The binder covers a surface of exosome complex component RRP45 built mostly from strands, with hydrophobic patches and charged residues in nearby loops.

Target sequence: MKETPLSNCERRFLLRAIEEKKRLDGRQTYDYRSIKISFGTDYGCCIVELGKTRVLGQVSCELVSPKLNRATEGILFFNLELSQMAAPAFEPGRQSDLLVKLNRLLERCLRNSKCIDTESLCVVAGEKVWQIRVDLHLLNHDGNIIDAASIAAVVALCHFRRPDVSVQGDEVTLYTPEERDPVPLSIHHMPICVSFAFFQQGTYLLVDPNEREERVMDGLLVIAMNKHREICTIQSSGGIMLLKDQVSTLT

Starting minibinder, 92 residues: GRDRSSMELMLAMIAIAAIIAMILAAKGGKGGDSRDTLKAIIKAFRNRDKLADAIEDAVDNGDFEEFIMQDDDDDFDDEFREAEEIFRRLFS

Modelled complex:
Amino acid sequence: MKETPLSNCERRFLLRAIEEKKRLDGRQTYDYRSIKISFGTDYGCCIVELGKTRVLGQVSCELVSPKLNRATEGILFFNLELSQMAAPAFEPGRQSDLLVKLNRLLERCLRNSKCIDTESLCVVAGEKVWQIRVDLHLLNHDGNIIDAASIAAVVALCHFRRPDVSVQGDEVTLYTPEERDPVPLSIHHMPICVSFAFFQQGTYLLVDPNEREERVMDGLLVIAMNKHREICTIQSSGGIMLLKDQVSTLT
Amino acid sequence: GRDRSSMELMLAMIAIAAIIAMILAAKGGKGGDSRDTLKAIIKAFRNRDKLADAIEDAVDNGDFEEFIMQDDDDDFDDEFREAEEIFRRLFS
Repeated sequence: MKETPLSNCERRFLLRAIEEKKRLDGRQTYDYRSIKISFGTDYGCCIVELGKTRVLGQVSCELVSPKLNRATEGILFFNLELSQMAAPAFEPGRQSDLLVKLNRLLERCLRNSKCIDTESLCVVAGEKVWQIRVDLHLLNHDGNIIDAASIAAVVALCHFRRPDVSVQGDEVTLYTPEERDPVPLSIHHMPICVSFAFFQQGTYLLVDPNEREERVMDGLLVIAMNKHREICTIQSSGGIMLLKDQVSTLT
Repeated sequence: GRDRSSMELMLAMIAIAAIIAMILAAKGGKGGDSRDTLKAIIKAFRNRDKLADAIEDAVDNGDFEEFIMQDDDDDFDDEFREAEEIFRRLFS
């Protein structure tokens, strides 16, 4: 995404407010913006708004053959896309570096957290498993896309229902919603990301940066944790450096 | 119930606070009070937990709700004091 640069006056004003522990939108240092969740008519469809940042989540499923080295586990895919609606100045099809980073981060957060019991997605070991696909679409960008996207993914997965199935021998029967009620996914926990923005060479910290705050931050730390006390994702950028040994010792 | 271990959550918050404190110290910053930093981290993760609960309720009800962060009560003060004591022991 190509952004309009901030003037030196705008940068200085914003940084001065942060030094005085004030945010231009009136939030405290640790406050998230308000969150609104709208459910679609189809299971697994939602819109999540984190302040003005808006993400559409859509979940779908398909029976497929499992991976050779994981015969008893289903498959989980995540994809985040930016739409033309996300920002009027947003150039279509261009922002691949940001999207690649966000997709990798989202994948790590959701997959490593074991949000879904992937063994519960197995129908016939070695032959048929559920492939679950989470498609996320950024509809409006006002900062902290990763937190909004993680919420949308979790909400959409919790809202989703798959067709009921039965197995007799090796024969798999899929039921329509009219024959049997669709079945929710087995969700173990909600790996919601918490993002910390750092300013003035790491001197000041804010939670849930909006887009303007992101333009003047010099580091971002994104943390999610699963129920086994494993840090699923730590990503730092800018002037923040985390040594691998320090992270391993603390987890 | 689905209770998370409060001890596990407390230790996770303290570990994250230690990481952030080391980052701040490595940068040579003097702007942040370590106590304020710990407070911010604890509040952020308490709000994350409340958000997770609100999402579960919203999905169960199939209803749209707005989630707004609220000031914490005495539960926060007790948790903060406990975390501060553990943090001081680990880094004294």

Every structure and outcome here comes from comparing computed models, and none is measured.

## Round 1: three valines and a tyrosine

What happens when the binder's helical Ile23 and Ile55 and strand residue Phe67 all change to Val, and loop residue Lys30 to Tyr?

Predicted binding is about the same, so the starting design remains the parent sequence, the best so far. Val23 loses target Leu242, Val55 adds target Cys158, and position 67 moves its backbone hydrogen bond from target Ile35 to Ile37. These trades may cancel.

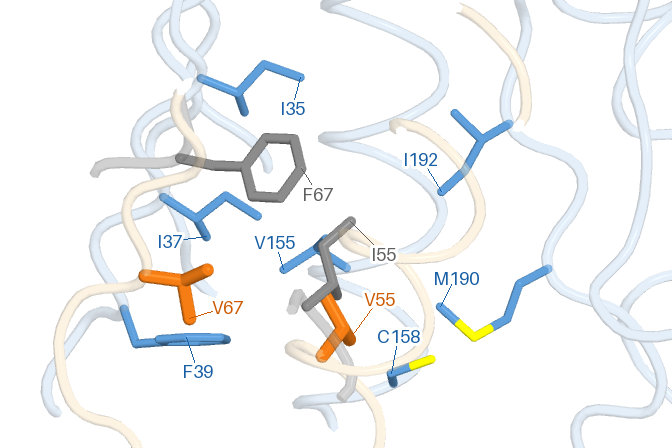
Ile55 to Val and Phe67 to Val, old side chains gray and new orange, with target Ile37, Val155 and Cys158 in blue. These views use one predicted model apiece and draw its polar contacts as dashes; the description keeps to bonds found in a majority of the models.

## Round 2: proline in a helix

How do Lys43 to Arg and Ala52 to Pro, in the second helix, fare?

Modelled affinity hardly moves, and neither swap is kept. Arg43 rests on target Tyr30 as lysine did. Pro52 exchanges target Met190 for Ile192 and Lys227, with no evident net cost despite proline's tendency to disrupt helices.

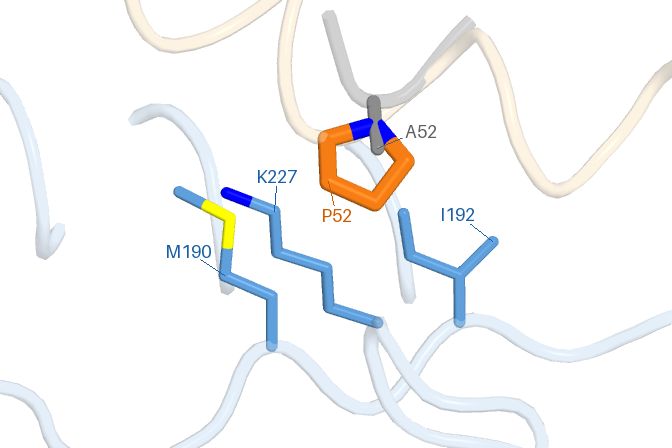
Ala52 to Pro beside target Met190, Ile192 and Lys227.

## Round 3: along the first helix

What follows from Ala12 to Asp, Ala15 to Gln, Ile16 to Ala and Lys27 to Ser?

The design is predicted to bind more tightly and becomes the parent sequence. Asp12 reaches the oppositely charged target Arg229, while binder Lys43 and Glu56 gain salt bridges to target Asp31 and Lys227. These pairings may outweigh the packing lost at positions 15, 16 and 27, though no single swap can be credited.

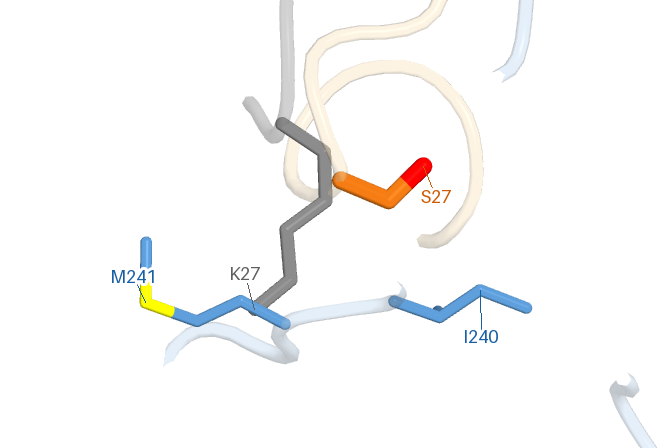
Lys27 to Ser near target Ile240 and Met241, with the old binder overlaid on the new pose.

## Round 4: both helices

What about Asp12 to Met in the first helix and Glu56 to Asp in the second?

This pair is predicted to bind more tightly, giving a new parent sequence. Met12 still lies against target Arg229, so that contact needs no negative charge. The shorter Asp56 leaves target Met190 but keeps the Lys227 salt bridge. Binder Gln15 now meets target Arg229, and binder Ile19 meets target Phe196 and Ile223, suggesting a better seated first helix.

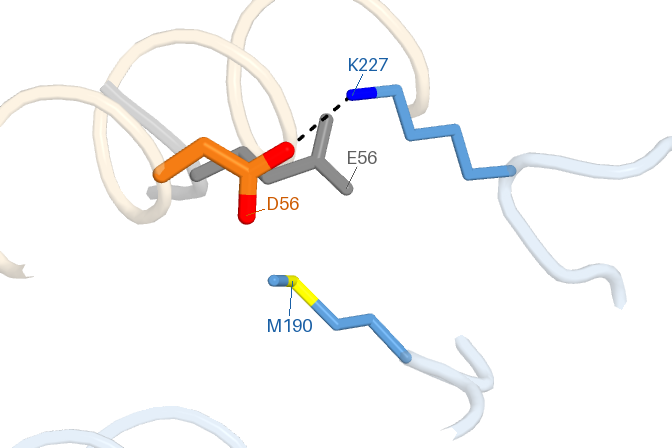
Glu56 to Asp with target Met190 and Lys227.

## Round 5: two charged residues

What do Arg48 to Met, in the second helix, and Glu65 to Ile, in a loop, do?

The variant is predicted to bind more weakly and is dropped. Arg48 lay against target Ile192 and Met225 and hydrogen-bonded to the Asn226 backbone, a bond methionine's side chain cannot donate. The binder shifts, and Ile65's new backbone bond to target Ile37 apparently does not compensate.

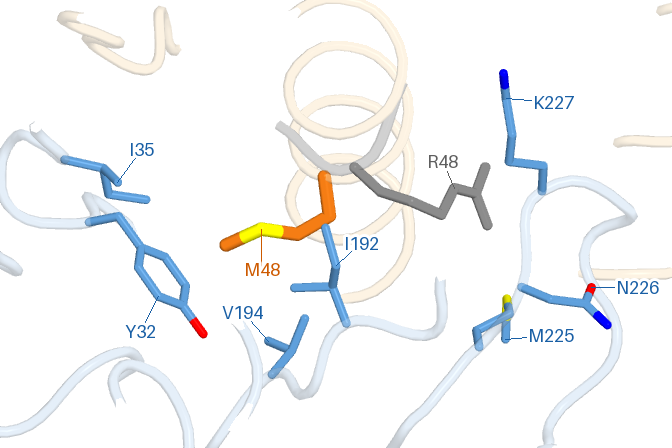
Arg48 to Met among target Tyr32, Ile192, Val194 and Asn226.

## Round 6: two methionines

And if Arg48 to Met comes with Ala52 to Met, one turn along?

Again the design is predicted to bind more weakly, and the parent sequence stands. Met52 touches a broad patch including target Met190 and Met225, where alanine met only Lys227. Yet the binder moves and the bond to target Asn226 disappears again, implicating the shared Arg48 swap.

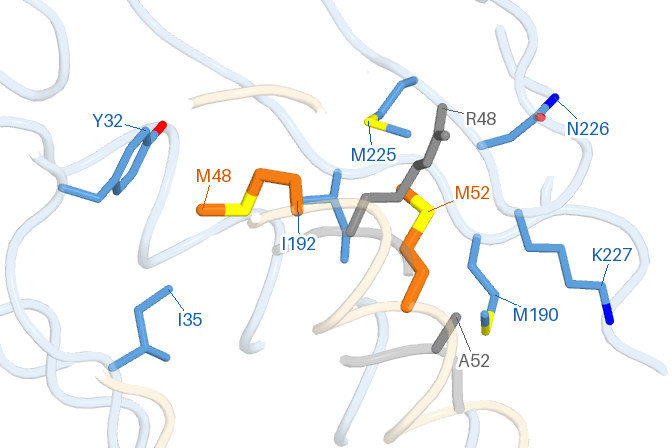
Arg48 to Met and Ala52 to Met with target Tyr32, Met190, Ile192 and Asn226.

## Round 7: helix, loop and strand

How does the binder take Ile23 to Leu, Ser27 to Lys, Glu65 to Ser and Phe67 to Trp?

It is predicted to bind far more weakly, so all four are discarded. Ile23 nestled among target Phe196, Phe198, Leu205 and Leu221, whereas leucine retains only Phe198. Lys27 loses serine's contact with that ring, while Trp67 preserves the strand pairing. Poorer first-helix fit is a plausible but unisolated cause.

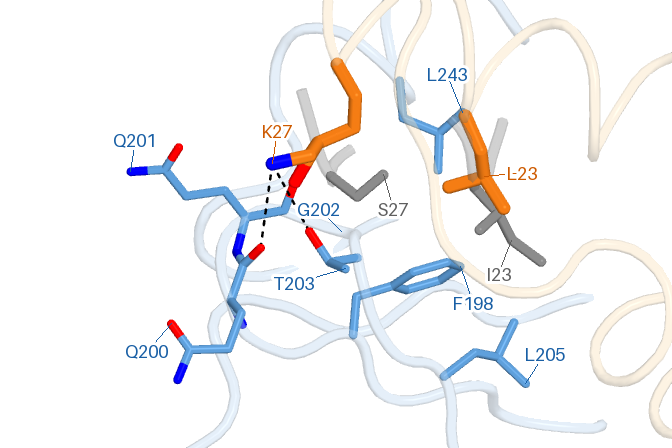
Ile23 to Leu and Ser27 to Lys near target Phe198, Gly202 and Leu205, old binder overlaid.

## Round 8: glycine in, glycine out

What comes of Met22 to Gly and Ser27 to Arg in the first helix, Gly29 to Asn beyond it, and Met69 to Ile in the strand?

The result is predicted to bind more weakly and is set aside. Met22 covered target Ile231 and Thr233; glycine loses both and may loosen the helix. The binder repositions, and new contacts from Arg27 and Asn29 to target Gln201 and Thr203 seem insufficient.

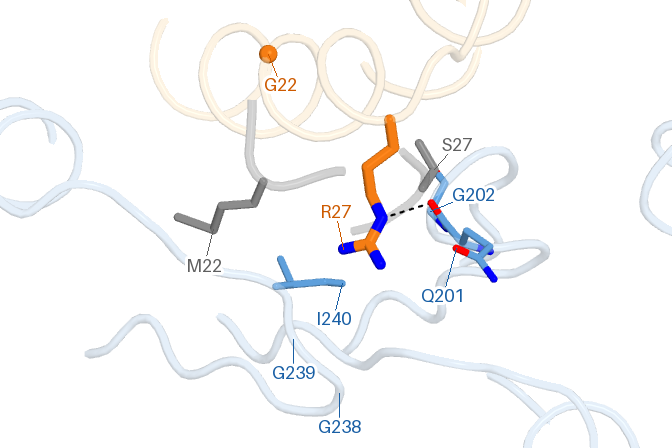
Ser27 to Arg and Met22 to Gly near target Gln201, Gly202 and Ile240, old binder overlaid.

## Round 9: histidine and alanine

Do Gly28 to His, in a loop, and Asp49 to Ala, in the second helix, matter?

Yes: the binder is predicted to bind more weakly, and neither is retained. Position 28 has no stable target partner either way, and Ala49 gains target Lys227. These local contacts do not explain the result, although binder Ile19 and Ile23 both lose target Phe196.

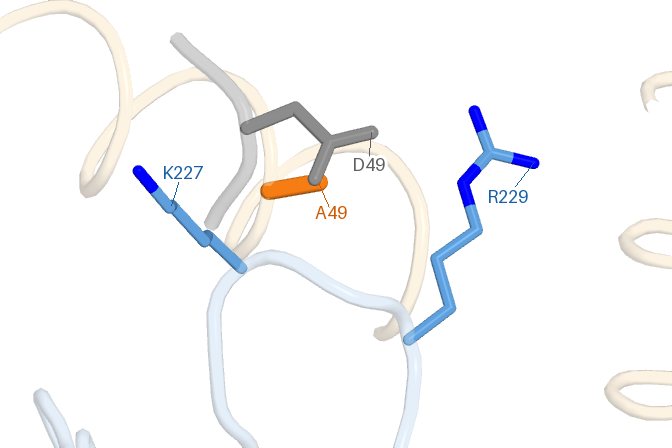
Asp49 to Ala near target Lys227 and Arg229.

## Round 10: asparagine and methionine

What if Ala52 to Met accompanies Ser5 to Asn, early in the first helix?

Predicted binding is essentially unchanged, and the parent sequence stays. Position 5 remains unengaged, while Met52 adds target Met190, Ile192 and Asn226 without apparent benefit. Its tolerance here further implicates the loss of Arg48 in round 6.

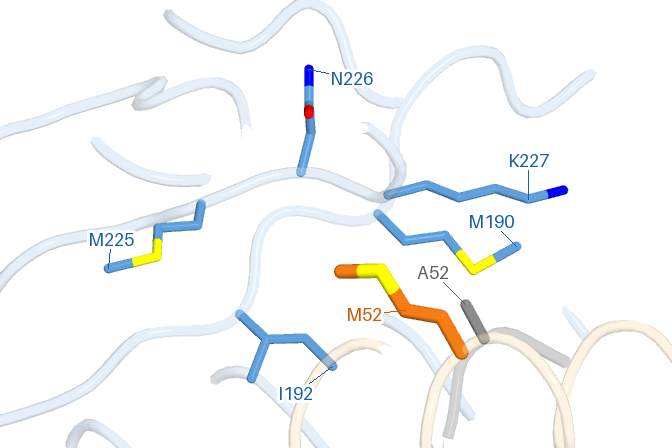
Ala52 to Met with target Met190, Ile192, Asn226 and Lys227.

## Round 11: two acids

Where do Arg48 to Asp and Asp56 to Glu, in the second helix, lead?

This variant is predicted to bind far more weakly and is rejected. It cannot be placed reliably, so its contacts are unknown. A short, negative aspartate probably cannot replace arginine's packing and bond to target Asn226, whereas Glu56 was accommodated in earlier designs.

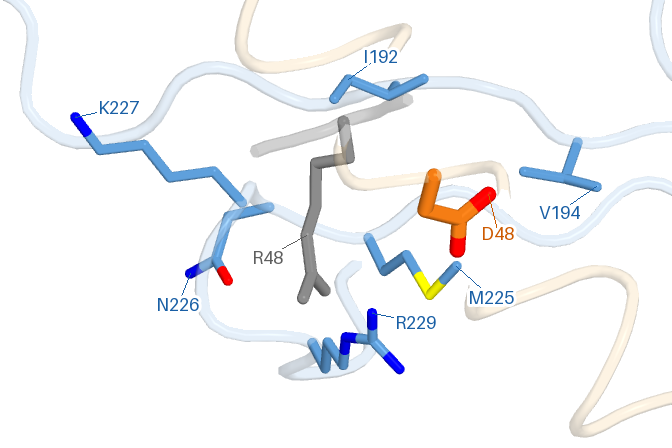
Arg48 to Asp with target Ile192, Met225 and Asn226.

## Round 12: proline in the strand

How does Asp56 to Glu fare alongside Met69 to Pro?

The combination is predicted to bind more weakly and is not kept. Proline has no backbone NH, which may explain why position 69 loses its hydrogen bond with target Ile35 and settles against Tyr32 and Arg33. Glu56 also trades the salt bridge to target Lys227 for contact with Met190, so either swap could contribute.

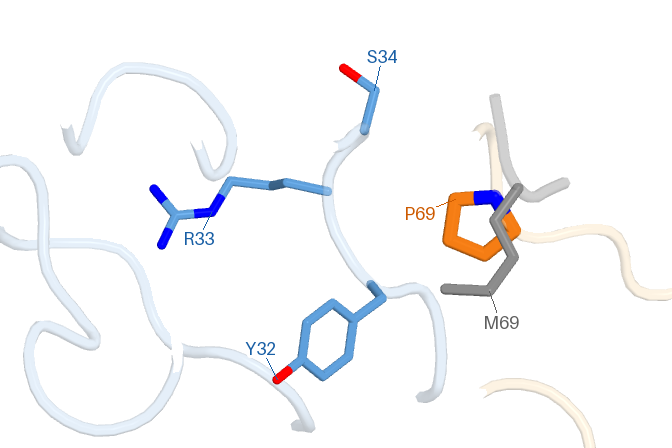
Met69 to Pro beside target Tyr32, Arg33 and Ser34, old binder overlaid.

## Round 13: leucine and tyrosine

What is the effect of Gln15 to Leu and Ile23 to Tyr in the first helix?

The binder is predicted to bind far more weakly, so the parent sequence holds. Leu15 gives up glutamine's hydrogen bond to the target Arg229 backbone and meets Leu250. Tyr23 keeps target Phe198 and adds Ile240 but loses Phe196, Leu205 and Leu221, suggesting its ring fits poorly there.

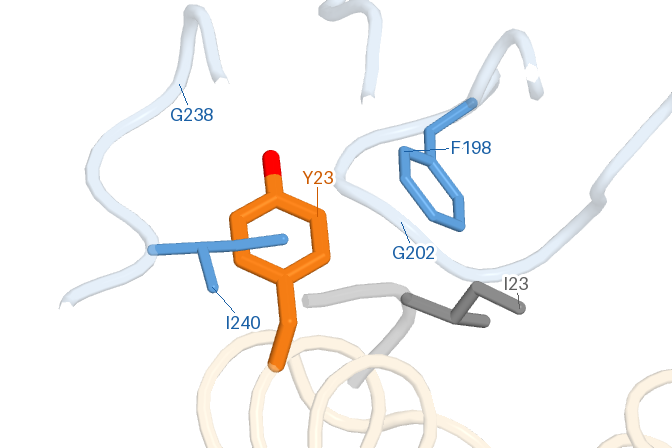
Ile23 to Tyr near target Phe198 and Ile240, old binder overlaid.

## Round 14: entering the second helix

What happens with Asp33 to Trp in the loop and Asp36 to Ser in the helix?

Predicted to bind more weakly, this design is also left behind. Both aspartates formed salt bridges with target Lys21. Trp33 finds no lasting partner and Ser36 keeps only a hydrogen bond to target Thr29, so lost charge pairing is a likely cause.

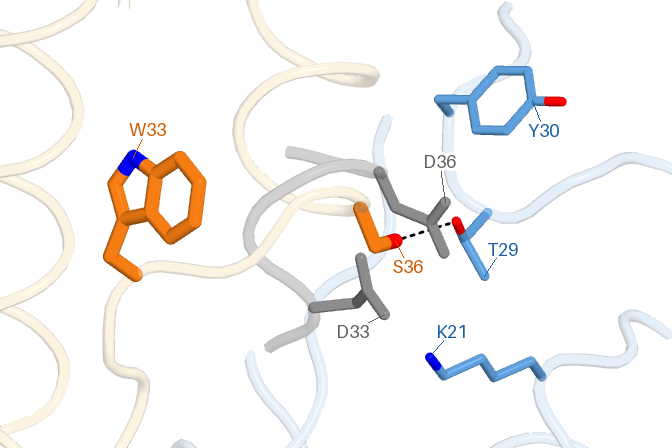
Asp36 to Ser and Asp33 to Trp with target Lys21, Thr29 and Tyr30.

## Round 15: aromatic side chains

What of Gln15 to Phe and Met22 to Gly in the first helix, with loop swaps Lys30 to Tyr and Phe64 to Leu?

The set is predicted to bind more weakly and is not adopted. Positions 15 and 22 release target Arg229, Ile231 and Thr233 as the binder shifts. That may outweigh Tyr30's new contact with target Phe198 and Leu64's backbone bond to target Ile37.

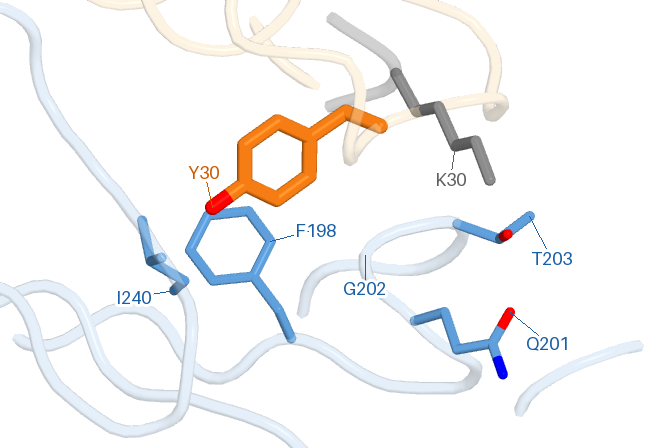
Lys30 to Tyr near target Phe198, Gly202 and Ile240.

## What this target wants

The best design is that of round 4, which builds on round 3 and is predicted to bind far more tightly than the start.

Final sequence: GRDRSSMELMLMMIQAAAIIAMILAASGGKGGDSRDTLKAIIKAFRNRDKLADAIDDAVDNGDFEEFIMQDDDDDFDDEFREAEEIFRRLFS

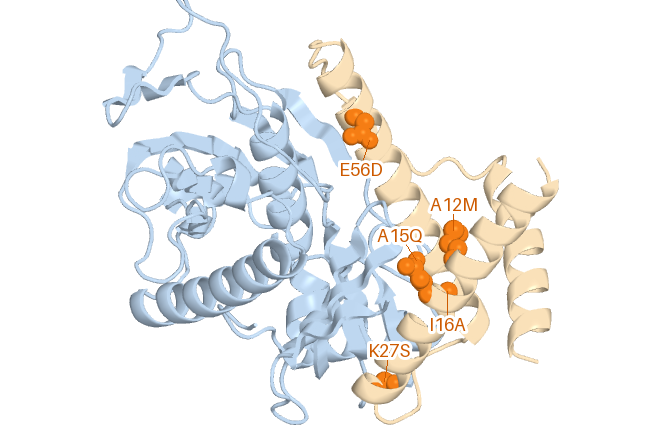
The final complex, target pale blue and binder pale orange, with side chains that differ from the start as orange spheres.

The predictions favor a first helix that lays hydrophobic Ile19, Met22 and Ile23 across the target's strands around Phe196 and Ile231, with binder Met12 and hydrogen-bonding Gln15 at target Arg229. They also favor a long hydrogen-bond donor, Arg48, reaching target Asn226; acids at binder positions 33 and 36 facing target Lys21, and at 53 and 56 facing target Lys227; and backbone pairing from binder positions 67 and 69 to target Ile37 and Ile35.

Binder position 52 appears tolerant, but extra contacts there bring no predicted gain. Although swaps were always made in groups, the predictions argue against replacing Arg48, removing the acids at 33 and 36, or using Leu or Phe at 15, Gly at 22, Leu or Tyr at 23, or Pro at 69.